Interviewer: A proline lodged in a beta strand marks this largely hydrophobic site on a Vibrio outer membrane protein beta-barrel domain-containing protein.

The target sequence is: MTKSALWSVYLATLMPFSAQAAEWEIEVGGFFSRTDTKLNAYDPYLDKIRSIDFESDLDLKEVALLPYLDLEYYFNDKHSVYFDWRSLHREATRTAVTKPFEFTSGGVAYVVQAGSKLITELDIDIARIGYGYQFYTNEKWSLDVLAGLHVMWLSLGFDGKFGVKVGDEVEIPTLLIDEKVINEVTAPLPDLGIRVEYALSEEWLLRSHAQLFYLSIEDIEGYLAEVDIGAKYFITDQFSATGSFNYYEVGVDYDSSRSDIDVTFRFYGPMLTLAYKF

The starting 91-residue minibinder is: EEEEKKEELKKIYEEISEELREKFEEVKDKPPEAHMELMAEAFPDLLFFMAQGSPELFAKLFLQLYLSTLEYIKKNPKKYIFFFFFQEESN

Folding the sequences together gives this model.
């Protein structure tokens, strides 16, 4: 029997995930997020690289209510698997760009001129699968180590009238162009973290988790950090509500003799969720 | 019966793990897209061990994927970081 045939048979017979026990927990809600997005880009008129703030320079909405989903499966008290997802899709029209810059799409360099109209679309989806292990517990405390792999779907596009670079300093008349600069799913990024829970009472649980990845090699610095702190109220044994504050940041800084790349995505703010255990 | 199921699952795990090890070695110097494709191919295997209620085998496979990703990043930091944030290089 081939490997694919074995998996198909086992997957087809896994119907009762929920029938194994009341070991699933679904958490859904909203994340009232403040978002900061920065990317370095070349300014051909100043002949230097500078930071473009997508919110202040390109008018992407800084504050938004984002959907949030978390699904957790507990094998037992010690072993768990979690999946979470968050999404931010934004589009904005800047009627007159104040900071000119270049971007490359399909091997062609385009120039966004000062005073021009620019439509920007930036869509980010982040999904994570992770494994949790409870390494300490008592009547009040629960401490878990977490290891996660997450991916980001990133789509960046510009629509406007752009100059087209041909060789050095040649500017072709502006055409109405819709160009997709990025449309990719990233390779999985690992993180490592801890989850801490404290039973304040029978009805209240204080909950916190933090997860981190950091790389510093030669002239590259890359990182991911998440912190969540909140309180869960048990409405029933199965139904609860959580209010929390979440901070998520991912960034890279690459500075070489030929390029200076600095990219940051930061989301932070209050979150309100409802959870059901079954 | 329960012992027989555990032994069968262990054999399935060992086959999957060895195949993945060989595949990750083949792509260690290739672009990140090849590494990502292998990660995606292993996702059904993770779901399989989760559904069988086998935390130890799930954890072993997950750790293998996690460490393979770390190893790829250590060997290819510039390729991985640029792929993570950019579809095409601007230079």

What is the evidence for binding?

Designer: Every structure is predicted, and every outcome is inferred from those predictions, with nothing measured. Each design edits the best binder so far, the reference.

Interviewer: Binder Met36 touches target Val185 and Pro188, Phe48 touches target Tyr10, and Tyr80 meets target Ala187 and hydrogen-bonds to Pro188's backbone. How do M36F, F48W and Y80M alter recognition?

Designer: Predicted recognition worsens. The binder shifts, Phe36 moves to target Val151 and Trp153, and Met80 lacks the hydrogen bond. That loss may matter, but no edit is isolated.

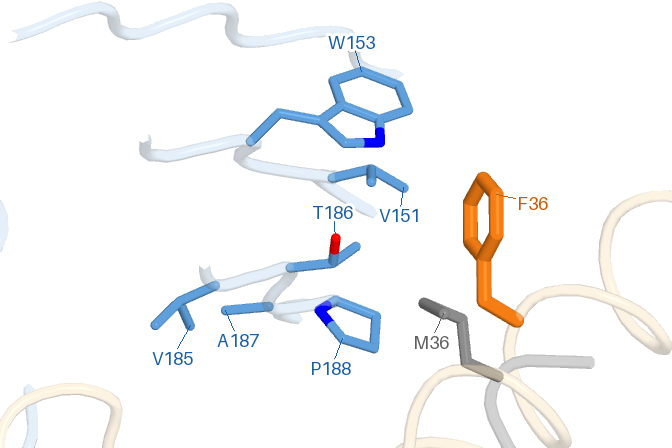
M36F by target Val151, Trp153, Val185 and Pro188, with the old side chain gray, the new orange and target residues blue. These views use one predicted model apiece and draw its polar contacts as dashes; the text counts only contacts that most of the models share.

Interviewer: Binder Ile81 rests against target Leu215, Ile220 and Val252. Is I81V, with F48R, beneficial?

Designer: No, it is predicted to be detrimental. Arg48 finds no lasting partner, and Val81 loses target Leu215, suggesting reduced hydrophobic coverage.

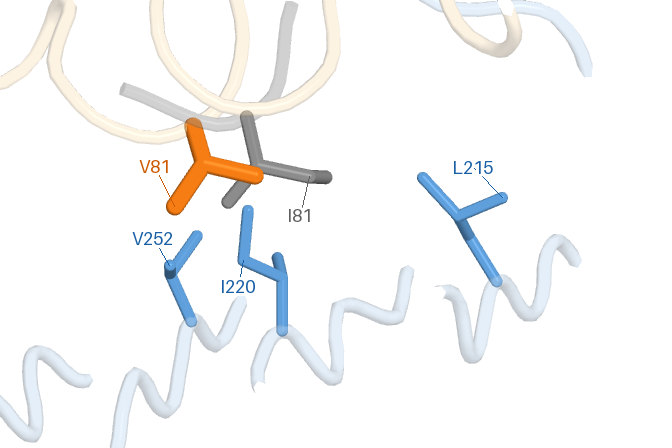
I81V by target Leu215, Ile220 and Val252.

Interviewer: Binder Phe62 covers target Ile129 to Tyr131 and Ala147 to Leu149. Is F62M tighter or looser than the reference?

Designer: Far looser in prediction, with no reliable placement. Target Gly130 and Gly148 probably leave a hollow that a ring fills better than a flexible chain.

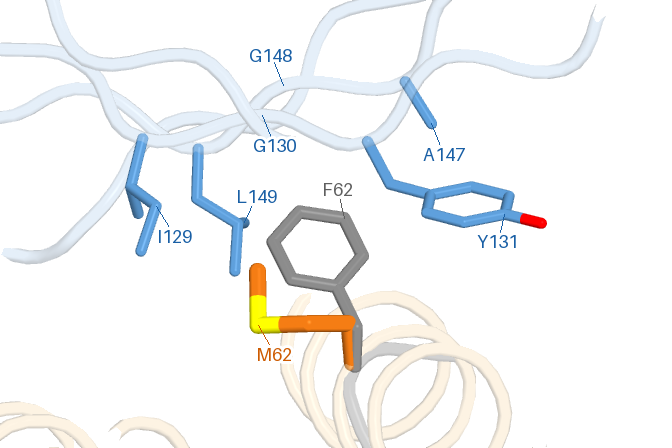
F62M overlaid on the reference pose, by target Gly130, Tyr131 and Gly148.

Interviewer: Binder Tyr66 touches target Ala147, Leu149, Pro190 and Asp191, hydrogen-bonding to Asp191's backbone. Binder Ile12 has no stable target partner. Could I12E with Y66F tighten the hold?

Designer: No, the expected hold is much looser, and the placement uncertain. Losing the hydrogen-bonding hydroxyl is a likely cause, though Glu12 could disturb the fold.

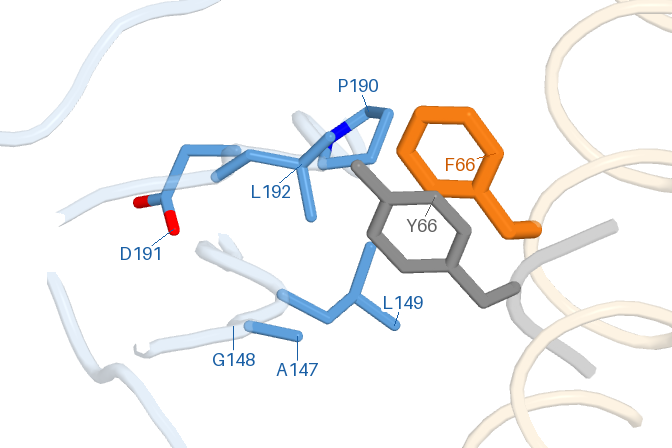
Y66F by target Ala147, Pro190 and Asp191.

Interviewer: Binder Thr69 touches target Pro190, while Pro77 grazes target Ile217 and Ile220. How do T69V, P77W and Y80V affect recognition?

Designer: Modelled recognition worsens sharply, leaving no dependable complex. Valine cannot supply Tyr80's hydrogen bond, but any of these edits could contribute.

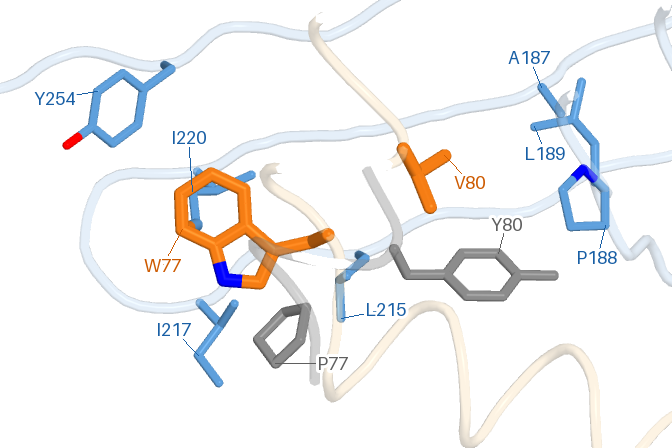
P77W and Y80V by target Pro188, Ile217 and Ile220.

Interviewer: Binder Leu70 also meets target Pro190. Does L70P benefit engagement?

Designer: No, it is predicted to be highly detrimental. Docking is uncertain, probably because proline disrupts the helix carrying much of the interface.

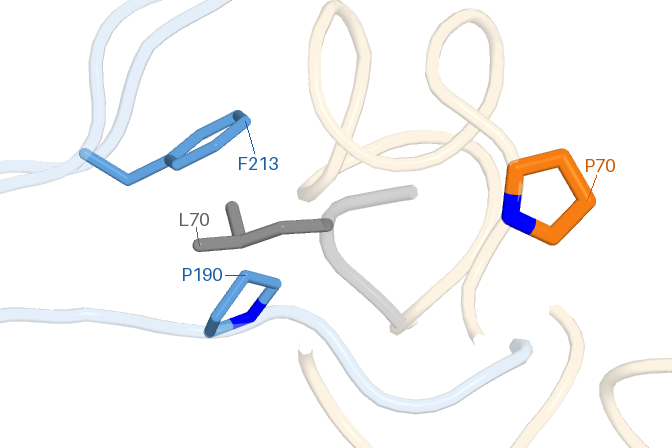
L70P overlaid on the reference pose, by target Pro190 and Phe213.

Interviewer: Binder Pro55 sits against target Phe75 and His79. Is P55V tighter or looser?

Designer: Much looser, as computed, with no trustworthy arrangement. Proline may help set the start of the third helix.

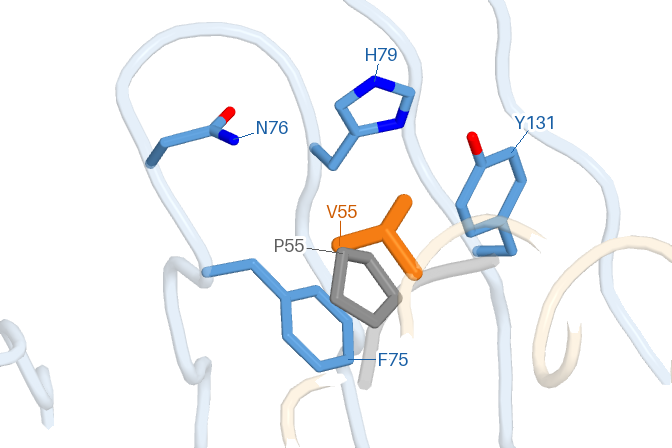
P55V by target Phe75 and His79.

Interviewer: Binder Ile73 contacts target Pro190 and Leu215. Could I73Y give a tighter hold?

Designer: No, the predicted hold loosens. Tyr73 hydrogen-bonds to target Pro188's backbone but loses Leu215 as the binder shifts. The bond apparently cannot repay the altered packing.

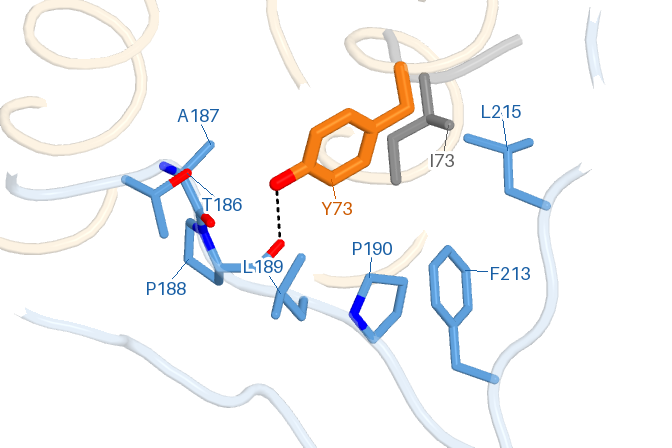
I73Y by target Pro188, Pro190 and Leu215.

Interviewer: Binder loop residue Gln87 brushes target Glu184. How does Q87N, with F48Y and F62L, change recognition?

Designer: Predicted recognition is far worse, and no placement is convincing. This fits a need for the ring at 62, without isolating it.

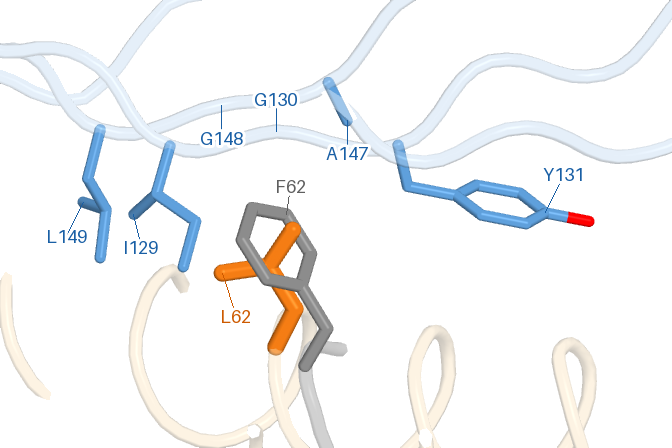
F62L by target Gly130, Tyr131 and Gly148.

Interviewer: Back at the binder tyrosine bonded to target Asp191, is Y66L with I12Y beneficial?

Designer: No, the computed effect is severely detrimental, with docking unresolved. Leucine lacks both ring and hydroxyl, a plausible cause, although Tyr12 may contribute.

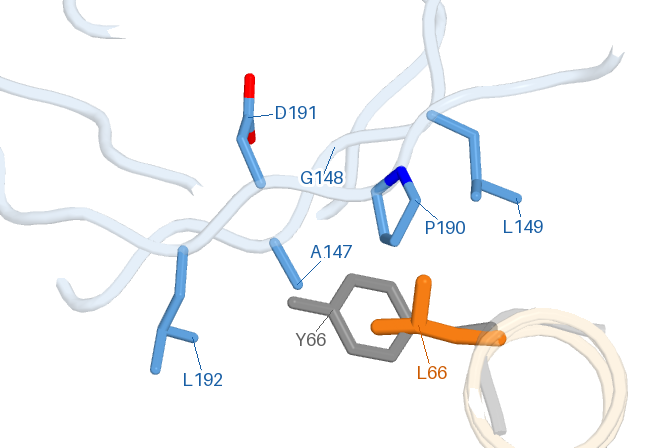
Y66L overlaid on the reference pose, by target Pro190 and Asp191.

Interviewer: Binder Phe43 leans on target Ile129. Is a design with F43V, Y66D and I81V tighter or looser?

Designer: Far looser in prediction, without a credible complex. All three side chains shrink, and burying Asp66's charge is probably costly.

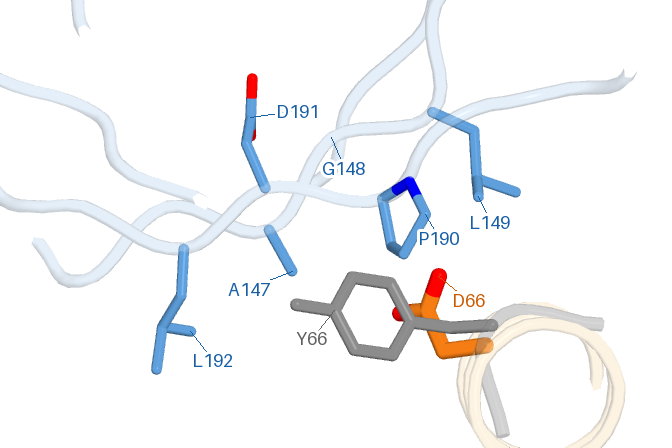
Y66D overlaid on the reference pose, by target Leu149 and Asp191.

Interviewer: Binder Asp45 has no regular target contact, while Phe48 meets target Tyr10. Could D45Q with F48H tighten the hold?

Designer: No, the modelled hold is looser. Neither new residue engages steadily. The binder shifts, Lys78 gains a salt bridge to target Asp219, and Phe62 loses target Ile129. Lost hydrophobic packing may outweigh the gains.

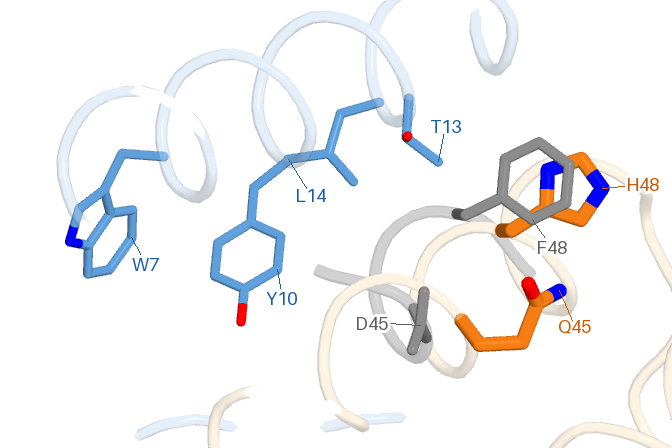
F48H and D45Q by target Trp7, Tyr10 and Thr13.

Interviewer: How does Y66W alone, replacing the tyrosine over target Pro190 and Asp191, alter recognition?

Designer: Predicted recognition improves, making this the reference. Trp66 keeps tyrosine's partners, reaches target Leu192, and hydrogen-bonds to the target backbone at Gly148 and Asp191. Its broader ring seems to add coverage while retaining a donor.

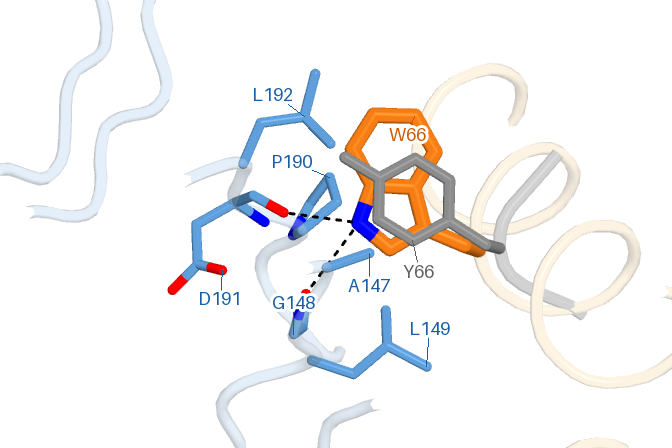
Y66W by target Gly148, Asp191 and Leu192.

Interviewer: Binder Leu47 skims target Leu14 and Phe17. Is L47A beneficial?

Designer: No, it is predicted to be inconsequential and is not kept. Ala47 grazes target Thr13 and Leu14, so this position probably contributes little.

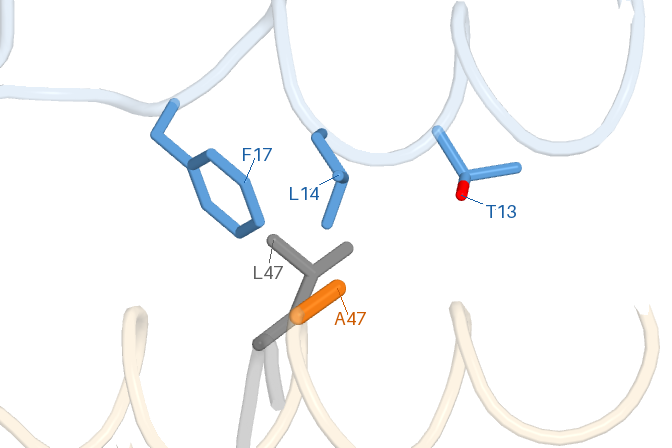
L47A by target Thr13, Leu14 and Phe17.

Interviewer: Binder Met39 now brushes target Leu149 and Pro188, and Phe83 rests on target Thr186. Is M39L with F83L tighter or looser?

Designer: Tighter in prediction, and both carry forward. Leu39 only grazes target Pro188, and Leu83 target Thr104. The binder shifts, bringing Thr69 onto target Leu189 and Phe84 onto target Leu156 and Asn183. The leucines' own contacts don't explain the gain, though the repositioning might.

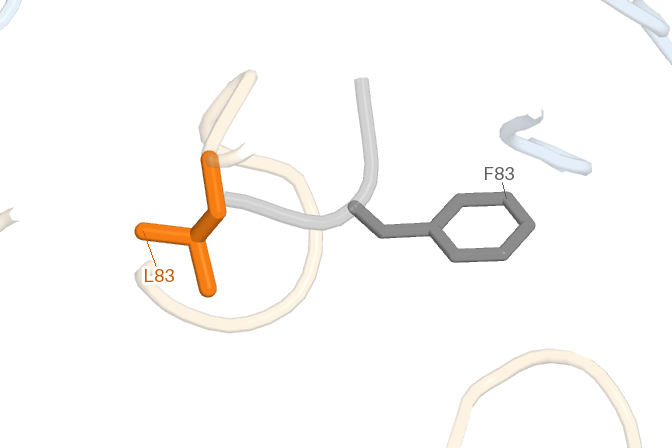
F83L, with the earlier binder overlaid on the new pose and no target residue near enough to draw.

Interviewer: Binder Phe86 now contacts target Ala41, Tyr42 and Ile261. Could F86L strengthen the hold?

Designer: No, the expected hold stays similar, and the reference stands. Leu86 has no persistent partner, suggesting these loop contacts are dispensable.

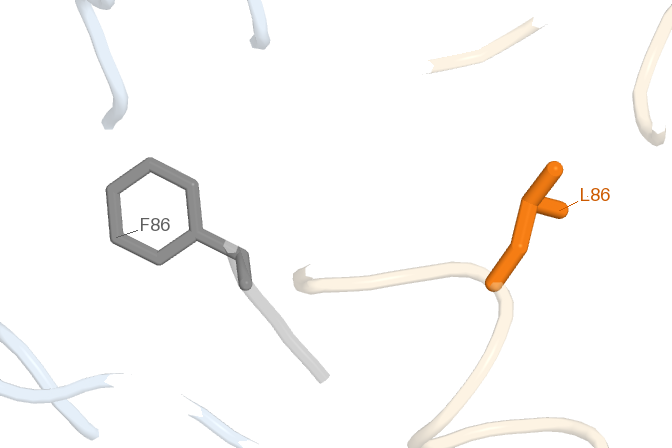
F86L, with the earlier binder overlaid on the new pose and no target residue within drawing range.

Interviewer: Binder Leu20 lacks a stable target contact, Pro77 touches target Ile220, and Phe84 meets target Leu156 and Asn183. How do L20W, P77A and F84L alter recognition?

Designer: Computed recognition improves, and this becomes the reference. The pose shifts, with Leu84 meeting target Leu154 and Val185 and forming a backbone hydrogen bond to Asn183. Ala77 grazes target Ile220, and Trp20 remains unengaged. Leucine may fit these strands better, but the edits share the credit.

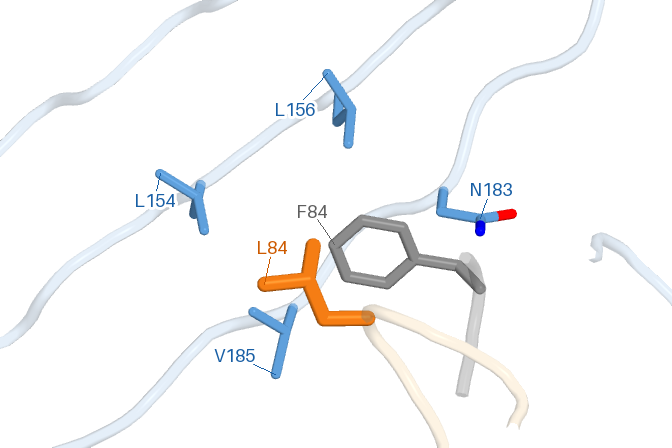
F84L by target Leu154, Asn183 and Val185, with the earlier binder overlaid on the new pose.

Interviewer: Which design is best overall?

Designer: The one carrying L20W, M39L, Y66W, P77A, F83L and F84L. It is predicted to bind far better than the start, with a confidently modelled interface.

Its sequence is: EEEEKKEELKKIYEEISEEWREKFEEVKDKPPEAHMELLAEAFPDLLFFMAQGSPELFAKLFLQLWLSTLEYIKKNAKKYIFLLFFQEESN

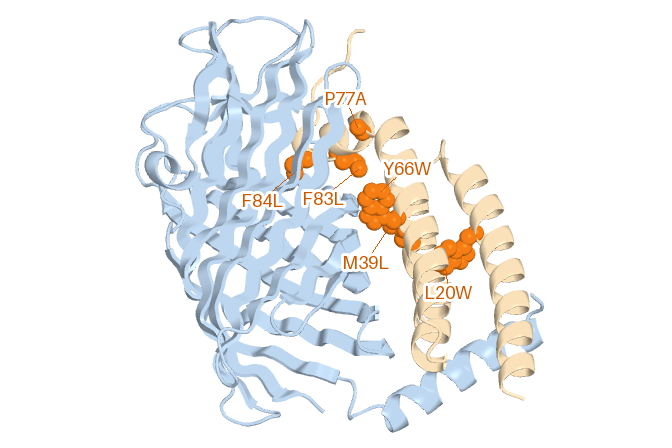
The final complex, with the target pale blue, the binder pale orange and changed side chains as orange spheres.

Interviewer: What does this target want from a binder?

Designer: The predictions favor a hydrophobic helical face across its strands. The clearest preferences are Phe62 over target Gly130 and Gly148, and Trp66, a broad ring with a hydrogen-bond donor, beside target Pro190 and Asp191. They also favor Pro55 against target Phe75, and aliphatic Leu70 and Ile73 around target Pro190. Support for binder Phe48, Tyr80, Ile81 and leucines at 39, 83 and 84 comes only from combined edits.

They argue against removing the ring at 62, losing the donor or adding negative charge at 66, and placing valine at 55, proline at 70 or tyrosine at 73.